# Redesigning a minibinder against a bacterial M10 metallopeptidase

A glutamate set among three histidines, the signature of many zinc peptidases, marks the binding site on this target, a bacterial peptidase M10 metallopeptidase domain-containing protein. Every structure and outcome here is computed, and none rests on a binding measurement.

Target sequence: MLFLFLFMFGFQVNHAVVDNCPYEKFYKIGKSQRQPVQKYTWTGPPDVRVCENTGASLLRVRNALKYWERLGYEFGDVYLDRLSYCMNPKDQEIAIVLPSDGAVGDKMAATRVYSSRLTGEILKAKIFVLPKTVNKERLLEHEIGHALGWSHYNSRGHIMHPNWWLGGLNSYGLRKN

Starting binder, 65 residues: FIQERRYGGYSELTPAYAEKILAKLSRKLAGEEVEDDDDGYNVDDFDDEDIEDEMAVLEALLAAL

In silico complex, binder last:
Amino acid sequence: MLFLFLFMFGFQVNHAVVDNCPYEKFYKIGKSQRQPVQKYTWTGPPDVRVCENTGASLLRVRNALKYWERLGYEFGDVYLDRLSYCMNPKDQEIAIVLPSDGAVGDKMAATRVYSSRLTGEILKAKIFVLPKTVNKERLLEHEIGHALGWSHYNSRGHIMHPNWWLGGLNSYGLRKN
Amino acid sequence: FIQERRYGGYSELTPAYAEKILAKLSRKLAGEEVEDDDDGYNVDDFDDEDIEDEMAVLEALLAAL
């Protein structure tokens, strides 16, 4: 009786440890490996212009850029622009700006990427943010992903997931080669 | 030529949004062609298992809202 109890208890402990493994994650990865899609790329490090009227700080923007730098991406100068007409990126620049009418719709943000049809090179990009949402967790990291040419990737916990509640910081398939 | 690509950002999970995405996933599961849009929920690369898993999550979230 006692020996059987110890054996059964040992099995439960081992099963509990196995059950705590992120088995669902491994199962999906091992069975169906869709890759994130990058339609366009920069040929050199873009500068980042932060329009002050968005409410974004250089510190917050630099932290969001670090997420991508850890994946091998490079950026040029990162600077704050205090001008009231801060709207359009220069060539080789990502500008974080207030949206034009309707540019965001019912989303928290939006990104526009301008590329060469001939080369697939990104020439410039705009990230539209709103002061009320610009500091939301992961928002800038997500939009910078779009500015780097990444499409949505509908895997729960992924930075490029289209839904804020279902997204996360997972960066599967985003490393720069 | 310079071309513009538009990306929709993050969305909040609302009942209306969840129902919209469930309808899109259901059409894809049924074999219909669905649009991959830049400001929406892209499902082009989903297989049937991915679709079923996502629908189950969204249905559970919708029931909790």

The binder's first strand pairs with a target strand and runs past the target's His146 and His152. The following loop lays Tyr10 against the target's Met108, Leu139, His142 and Trp164, while the second helix reaches target Arg34, Arg156 and Leu166. Each round makes swaps in the current lead, initially the starting binder, and is compared with it.

## Round 1: arginine 6 to glutamine, glutamate 49 to aspartate

The binder's Arg6 lies against target Arg112, pairing like charges, while its Glu49 has no steady partner. Predicted binding is about the same, so the lead stays. Gln6 hydrogen-bonds to target Arg112 and the Ala103 backbone, and Asp49 forms a salt bridge with target Lys31. Contacts lost elsewhere may offset these gains.

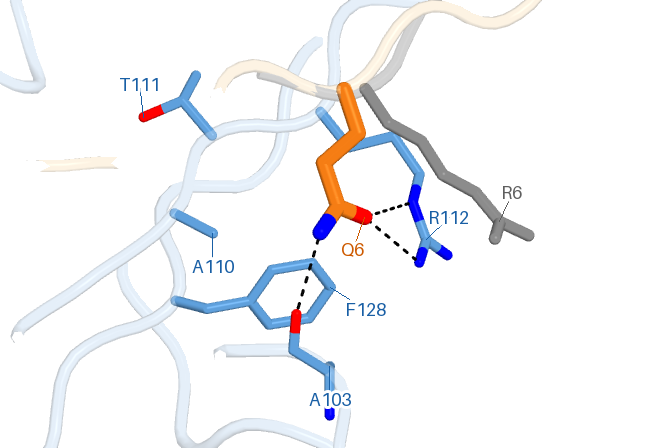
Arginine 6 to glutamine near target Ala103, Ala110 and Arg112, with the old side chain gray, the new one orange and target residues blue. Each close-up shows one of several predicted models, with close polar atoms joined by dashes; the text counts only contacts that most of the models share.

## Round 2: arginine 5 to tryptophan, glycine 8 to asparagine, tyrosine 10 to valine, aspartate 53 to glutamine

Binder Arg5 touches target Lys39 and Tyr40, Gly8 bonds through its backbone to target His146 and His152, Tyr10 fills its pocket, and Asp53 grazes target Lys28. The variant underperforms in silico and is dropped. No reliable pose emerges. Shrinking Tyr10 plausibly empties the pocket, but any of the swaps could contribute.

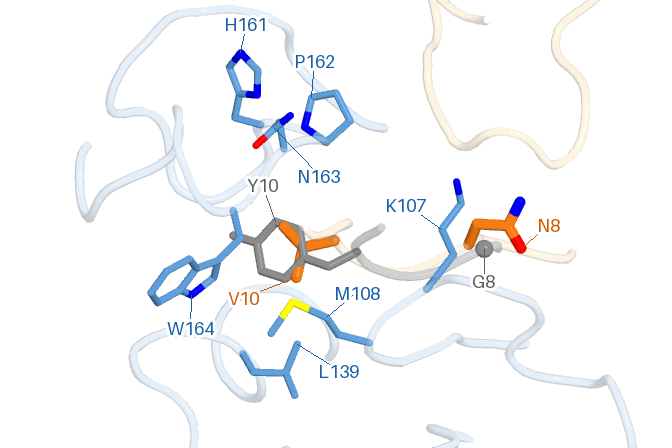
Tyrosine 10 to valine and glycine 8 to asparagine, with target Lys107, Met108, Leu139 and Trp164.

## Round 3: glycine 8 to serine, phenylalanine 46 to tyrosine

Binder Gly8 bonds to the two target histidines, and Phe46 rests on target Arg34 and Asn154. The predicted effect is neutral, leaving the lead unchanged. Ser8 keeps both bonds and reaches target Lys107, suggesting room for a small side chain. Tyr46 retains only the arginine contact.

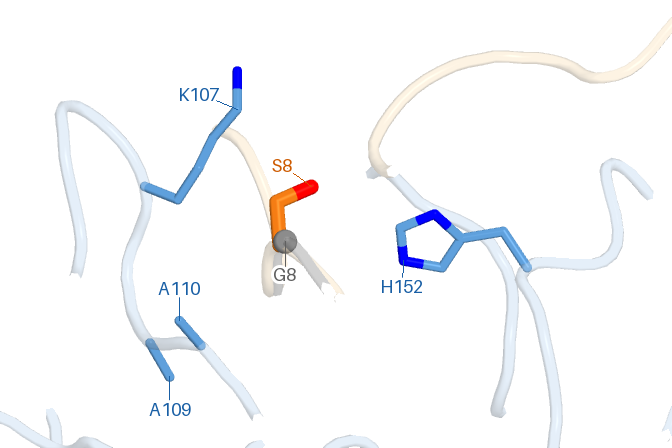
Glycine 8 to serine beside target Lys107 and His152.

## Round 4: glutamate 12 to asparagine, aspartate 53 to serine

Binder Glu12 touches target Met108 and forms a salt bridge with Lys136; Asp53 skims target Lys28. The variant scores level with the current lead and is not kept. Asn12 bonds through its backbone to target Asn163, and Ser53 has no steady partner. The lost salt bridge seems dispensable.

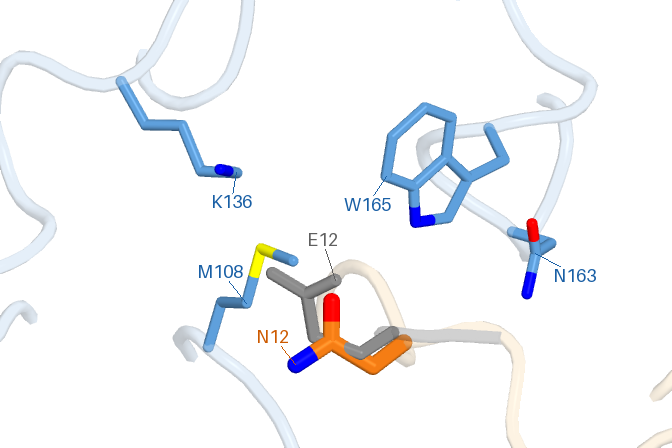
Glutamate 12 to asparagine among target Met108, Lys136 and Asn163.

## Round 5: arginine 5 to isoleucine, leucine 58 to tyrosine

The binder's Arg5 sits on target Tyr40, close to the positive Lys39, and its Leu58 only brushes target Leu166. Predicted binding is stronger, and this becomes the current lead. Ile5 nestles against target Tyr40 and Val113, while Tyr58 settles on Leu166. Relieved repulsion, a branched side chain suited to a strand, and fuller hydrophobic contact could all help.

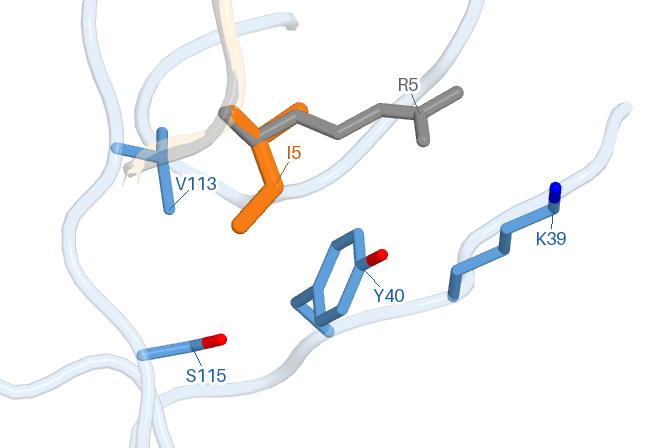
Arginine 5 to isoleucine beside target Lys39, Tyr40 and Val113.

## Round 6: arginine 6 to proline, tyrosine 17 to tryptophan, aspartate 44 to glutamate, phenylalanine 46 to methionine

Binder Arg6 still crowds target Arg112. Tyr17, in the first helix, touches target Asn163, Phe46 touches target Arg34, and Asp44 has no steady partner. The variant outperforms the current lead in silico and replaces it.

Pro6 meets target Arg112 without repulsion, and the larger Trp17 extends to target Leu166. Glu44 and Met46 make little or no contact. The first two swaps offer the likelier explanation, though neither is tested alone.

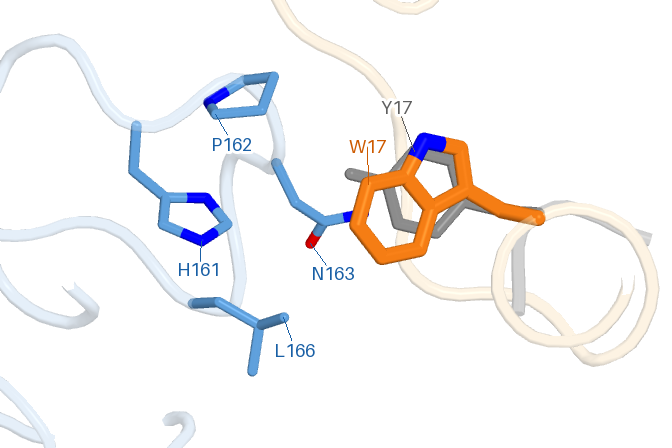
Tyrosine 17 to tryptophan near target Asn163 and Leu166.

## Round 7: tyrosine 41 to asparagine, alanine 64 to tryptophan

The binder's loop residue Tyr41 lies on target Asn154; its Ala64 makes no lasting contact. The predicted effect is negative, so the lead stays. Trp64 reaches target Cys21 and Trp165, and Asn41 bonds through its backbone to target Arg34. However, binder positions 41 and 42 both release target Asn154, possibly loosening the loop.

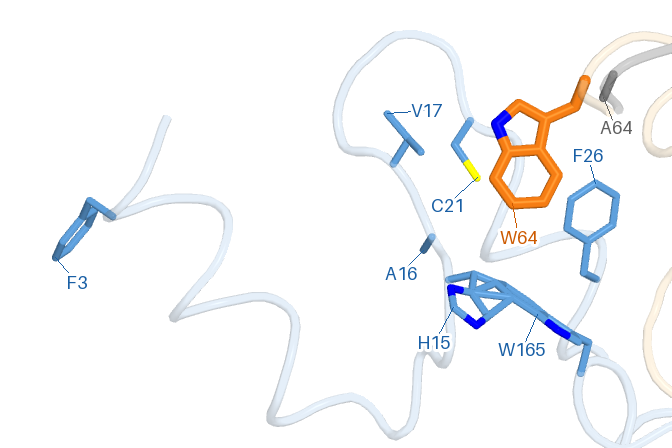
Alanine 64 to tryptophan near target Cys21 and Trp165.

## Round 8: aspartate 50 to tryptophan, glutamate 54 to arginine

These second-helix acids form salt bridges with target Arg34 and Arg156, respectively. The variant is inferior by the score and is discarded. Trp50 touches Arg34 without balancing its charge, and Arg54 brings a like charge to Arg156. Binder Val57 and Leu61 also lose contact, suggesting that the acids hold this helix against the target.

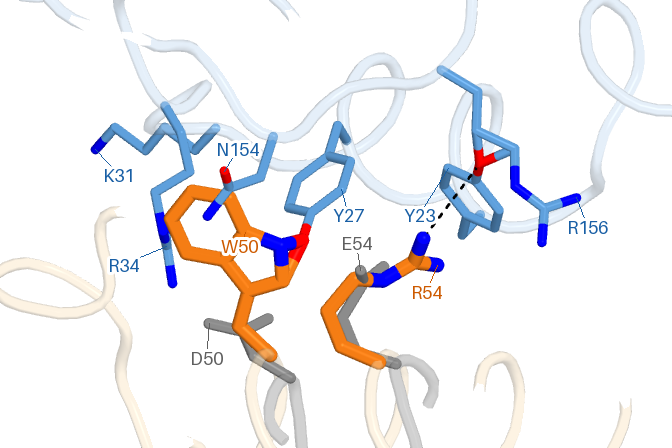
Aspartate 50 to tryptophan and glutamate 54 to arginine, with target Arg34 and Arg156.

## Round 9: valine 57 to aspartate, tyrosine 58 to leucine, leucine 61 to arginine

Binder Val57 leans on target Arg156, while Tyr58 and Leu61 cover target Leu166. Predicted binding is far weaker, and the lead is retained. Asp57 gains a salt bridge to Arg156, but Arg61 puts positive charge beside it, and Leu58 hardly reaches Leu166. This patch appears to prefer hydrophobic cover.

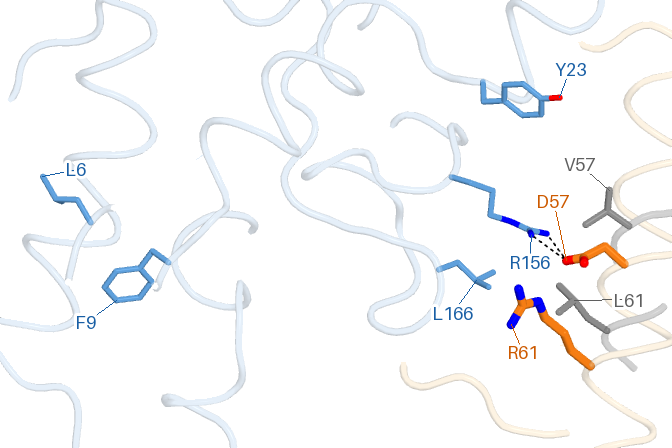
Leucine 61 to arginine and valine 57 to aspartate, with target Arg156 and Leu166.

## Round 10: glutamate 4 to methionine, tyrosine 7 to histidine, leucine 13 to phenylalanine, alanine 64 to valine

Binder Glu4 forms a salt bridge with target Arg112, and Tyr7 covers target Thr111, Val113 and His146. Leu13 touches target Asn163 and Trp165; Ala64 is free. The variant scores far below the current lead and is dropped.

Met4 loses the salt bridge, and His7 hydrogen-bonds to target His146 but leaves Val113. Those losses probably outweigh Phe13 reaching target Leu166 and Val64 grazing target Tyr23.

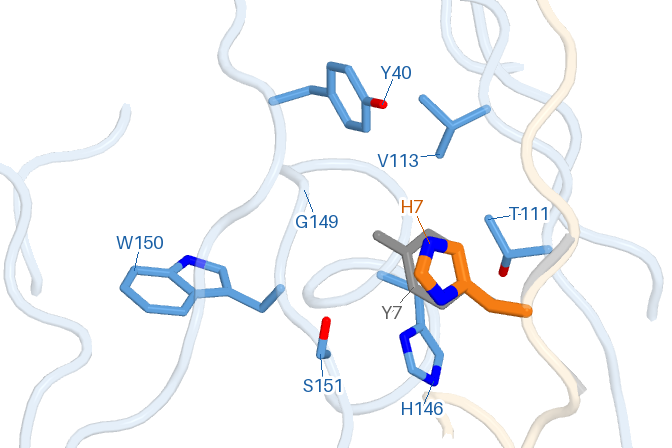
Tyrosine 7 to histidine among target Thr111, Val113 and His146.

## Round 11: glutamate 4 to proline, tyrosine 7 to arginine, serine 11 to threonine

Binder Glu4 and Tyr7 hold the same partners, and Ser11 touches target Lys107 while bonding to the Pro162 and Trp164 backbone. The predicted effect is strongly negative; the lead stands. Pro4 loses target Arg112, and Arg7 leaves target Val113 and approaches the positive Lys39. Thr11 keeps the backbone bonds, making the strand swaps likelier causes.

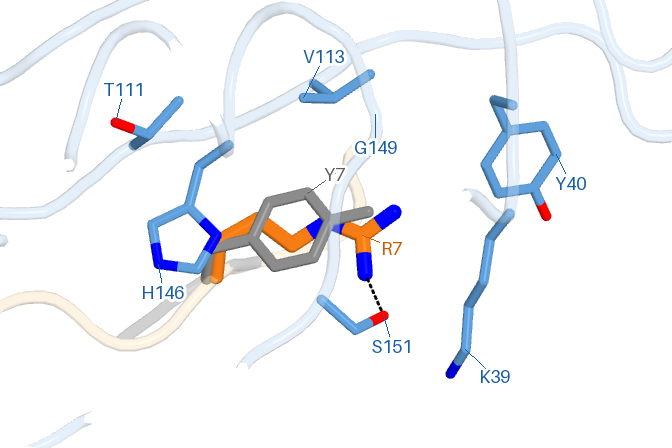
Tyrosine 7 to arginine near target Lys39, Val113 and His146.

## Round 12: tyrosine 7 to arginine, aspartate 39 to proline

Binder Tyr7 covers its patch, while Asp39 lightly touches target Lys107, His152 and Pro162. This pair underperforms badly in silico and is set aside. Arg7 hydrogen-bonds to target Trp150 and Ser151, and Pro39 has no steady partner. Every replacement of Tyr7 loses target Val113, suggesting that the large ring matters, although other swaps always accompany it.

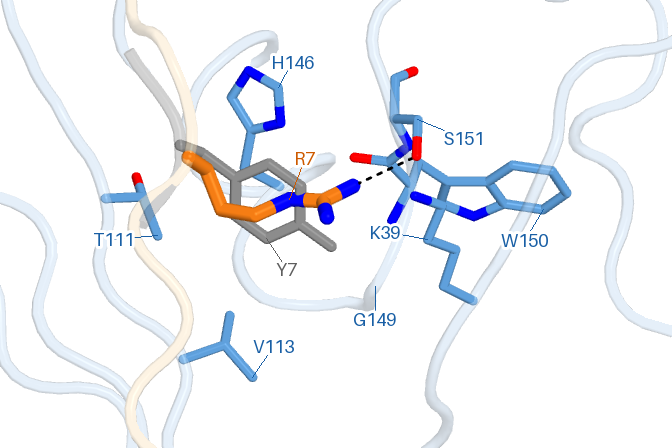
Tyrosine 7 to arginine with target Val113, Trp150 and Ser151.

## Round 13: glycine 8 to alanine, aspartate 50 to glutamate

In the current lead, Gly8 only skims target Lys107, Ala109 and Ala110, and Asp50 pairs with target Arg34. The variant is superior by the score and takes the lead. Ala8 contacts Lys107 and regains the backbone bonds to target His146 and His152, while Glu50 preserves the salt bridge. A methyl group may steady the strand without crowding it.

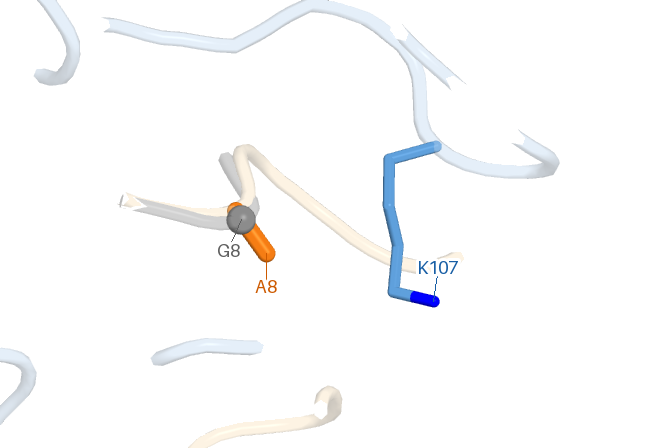
Glycine 8 to alanine beside target Lys107.

## Round 14: alanine 8 to valine, tyrosine 41 to histidine

Binder Ala8 sits by target Lys107 and the histidines; Tyr41 rests on target Asn154 and Pro162. Predicted binding is much weaker, so neither swap is kept. Val8 retains alanine's contacts, and His41 loses Pro162. The contacts do little to explain so large a drop, though branching at position 8 could cause strain.

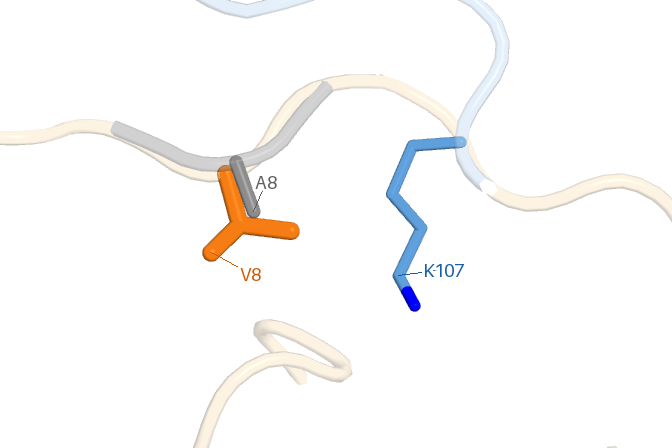
Alanine 8 to valine beside target Lys107.

## Round 15: leucine 13 to glutamate, aspartate 39 to isoleucine

Binder Leu13 lies on target Asn163, Trp165 and Leu166. Asp39 now forms a salt bridge with target Lys107 and a backbone bond to His152. The variant scores far below the current lead, which stays. Its pose is too uncertain to read, but pressing a charge onto a largely hydrophobic patch is a plausible cause.

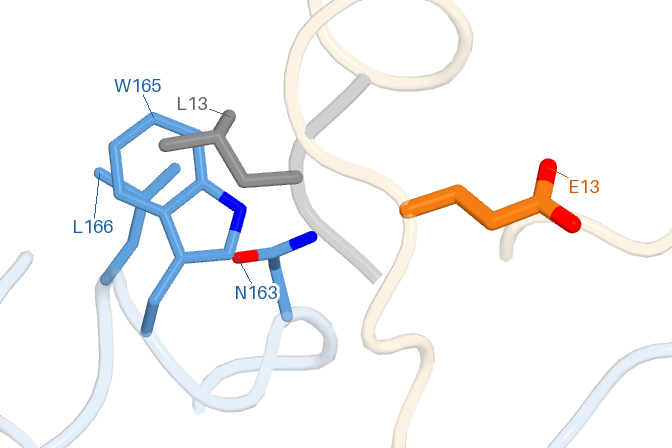
Leucine 13 to glutamate with target Asn163, Trp165 and Leu166.

## Round 16: phenylalanine 1 to aspartate, alanine 18 to valine, aspartate 39 to threonine

Binder Phe1 meets target Arg117 only backbone to backbone, Ala18 has no steady partner, and Asp39 holds target Lys107 and His152. The predicted effect is positive, and all three swaps are kept. Asp1 adds a salt bridge to Arg117, the likeliest benefit. Val18 remains free, and Thr39 merely grazes target Pro162, so the Asp39 contacts appear expendable.

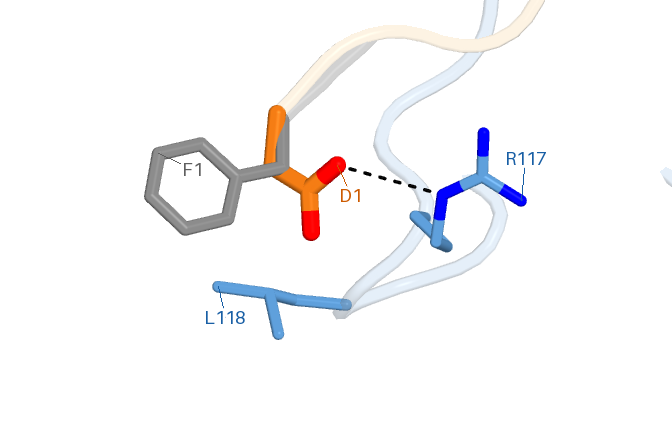
Phenylalanine 1 to aspartate beside target Arg117.

## What the target wants from a binder

The best design combines the swaps of rounds 5, 6, 13 and 16. Its modelled interface is confident, and its predicted binding is far stronger than the starting binder's.

Final binder: DIQEIPYAGYSELTPAWVEKILAKLSRKLAGEEVEDDDTGYNVEDMDDEEIEDEMAVYEALLAAL

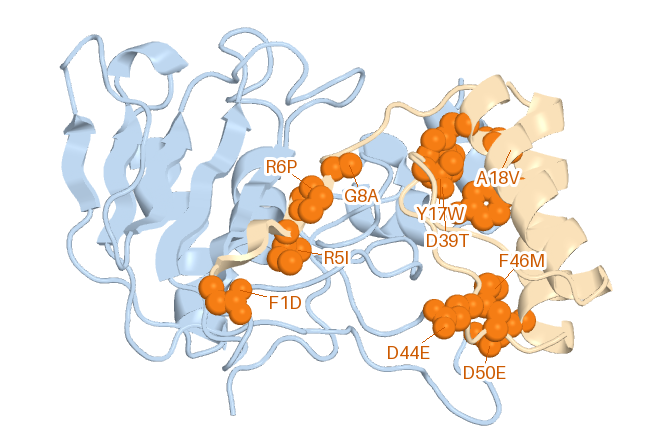
The final complex, with the target pale blue, the binder pale orange and side chains that differ from the start as orange spheres.

Because swaps came in groups, individual preferences remain inferences. The predictions favor a paired strand with acids at binder positions 1 and 4, facing target Arg117 and Arg112, and uncharged residues at 5 and 6. They favor tyrosine at 7, a small alanine at 8, and Tyr10 in the pocket by target His142.

Beyond the strand, they favor hydrophobic cover of target Leu166 by binder Leu13, Trp17, Tyr58 and Leu61, with Tyr41 on target Asn154. Acids at binder positions 50 and 54 complement target Arg34 and Arg156. The changes to avoid, by these predictions, are positive charges near the target's arginines and lysines, bulk at position 8, and trading hydrophobic or aromatic contacts for extra polar bonds.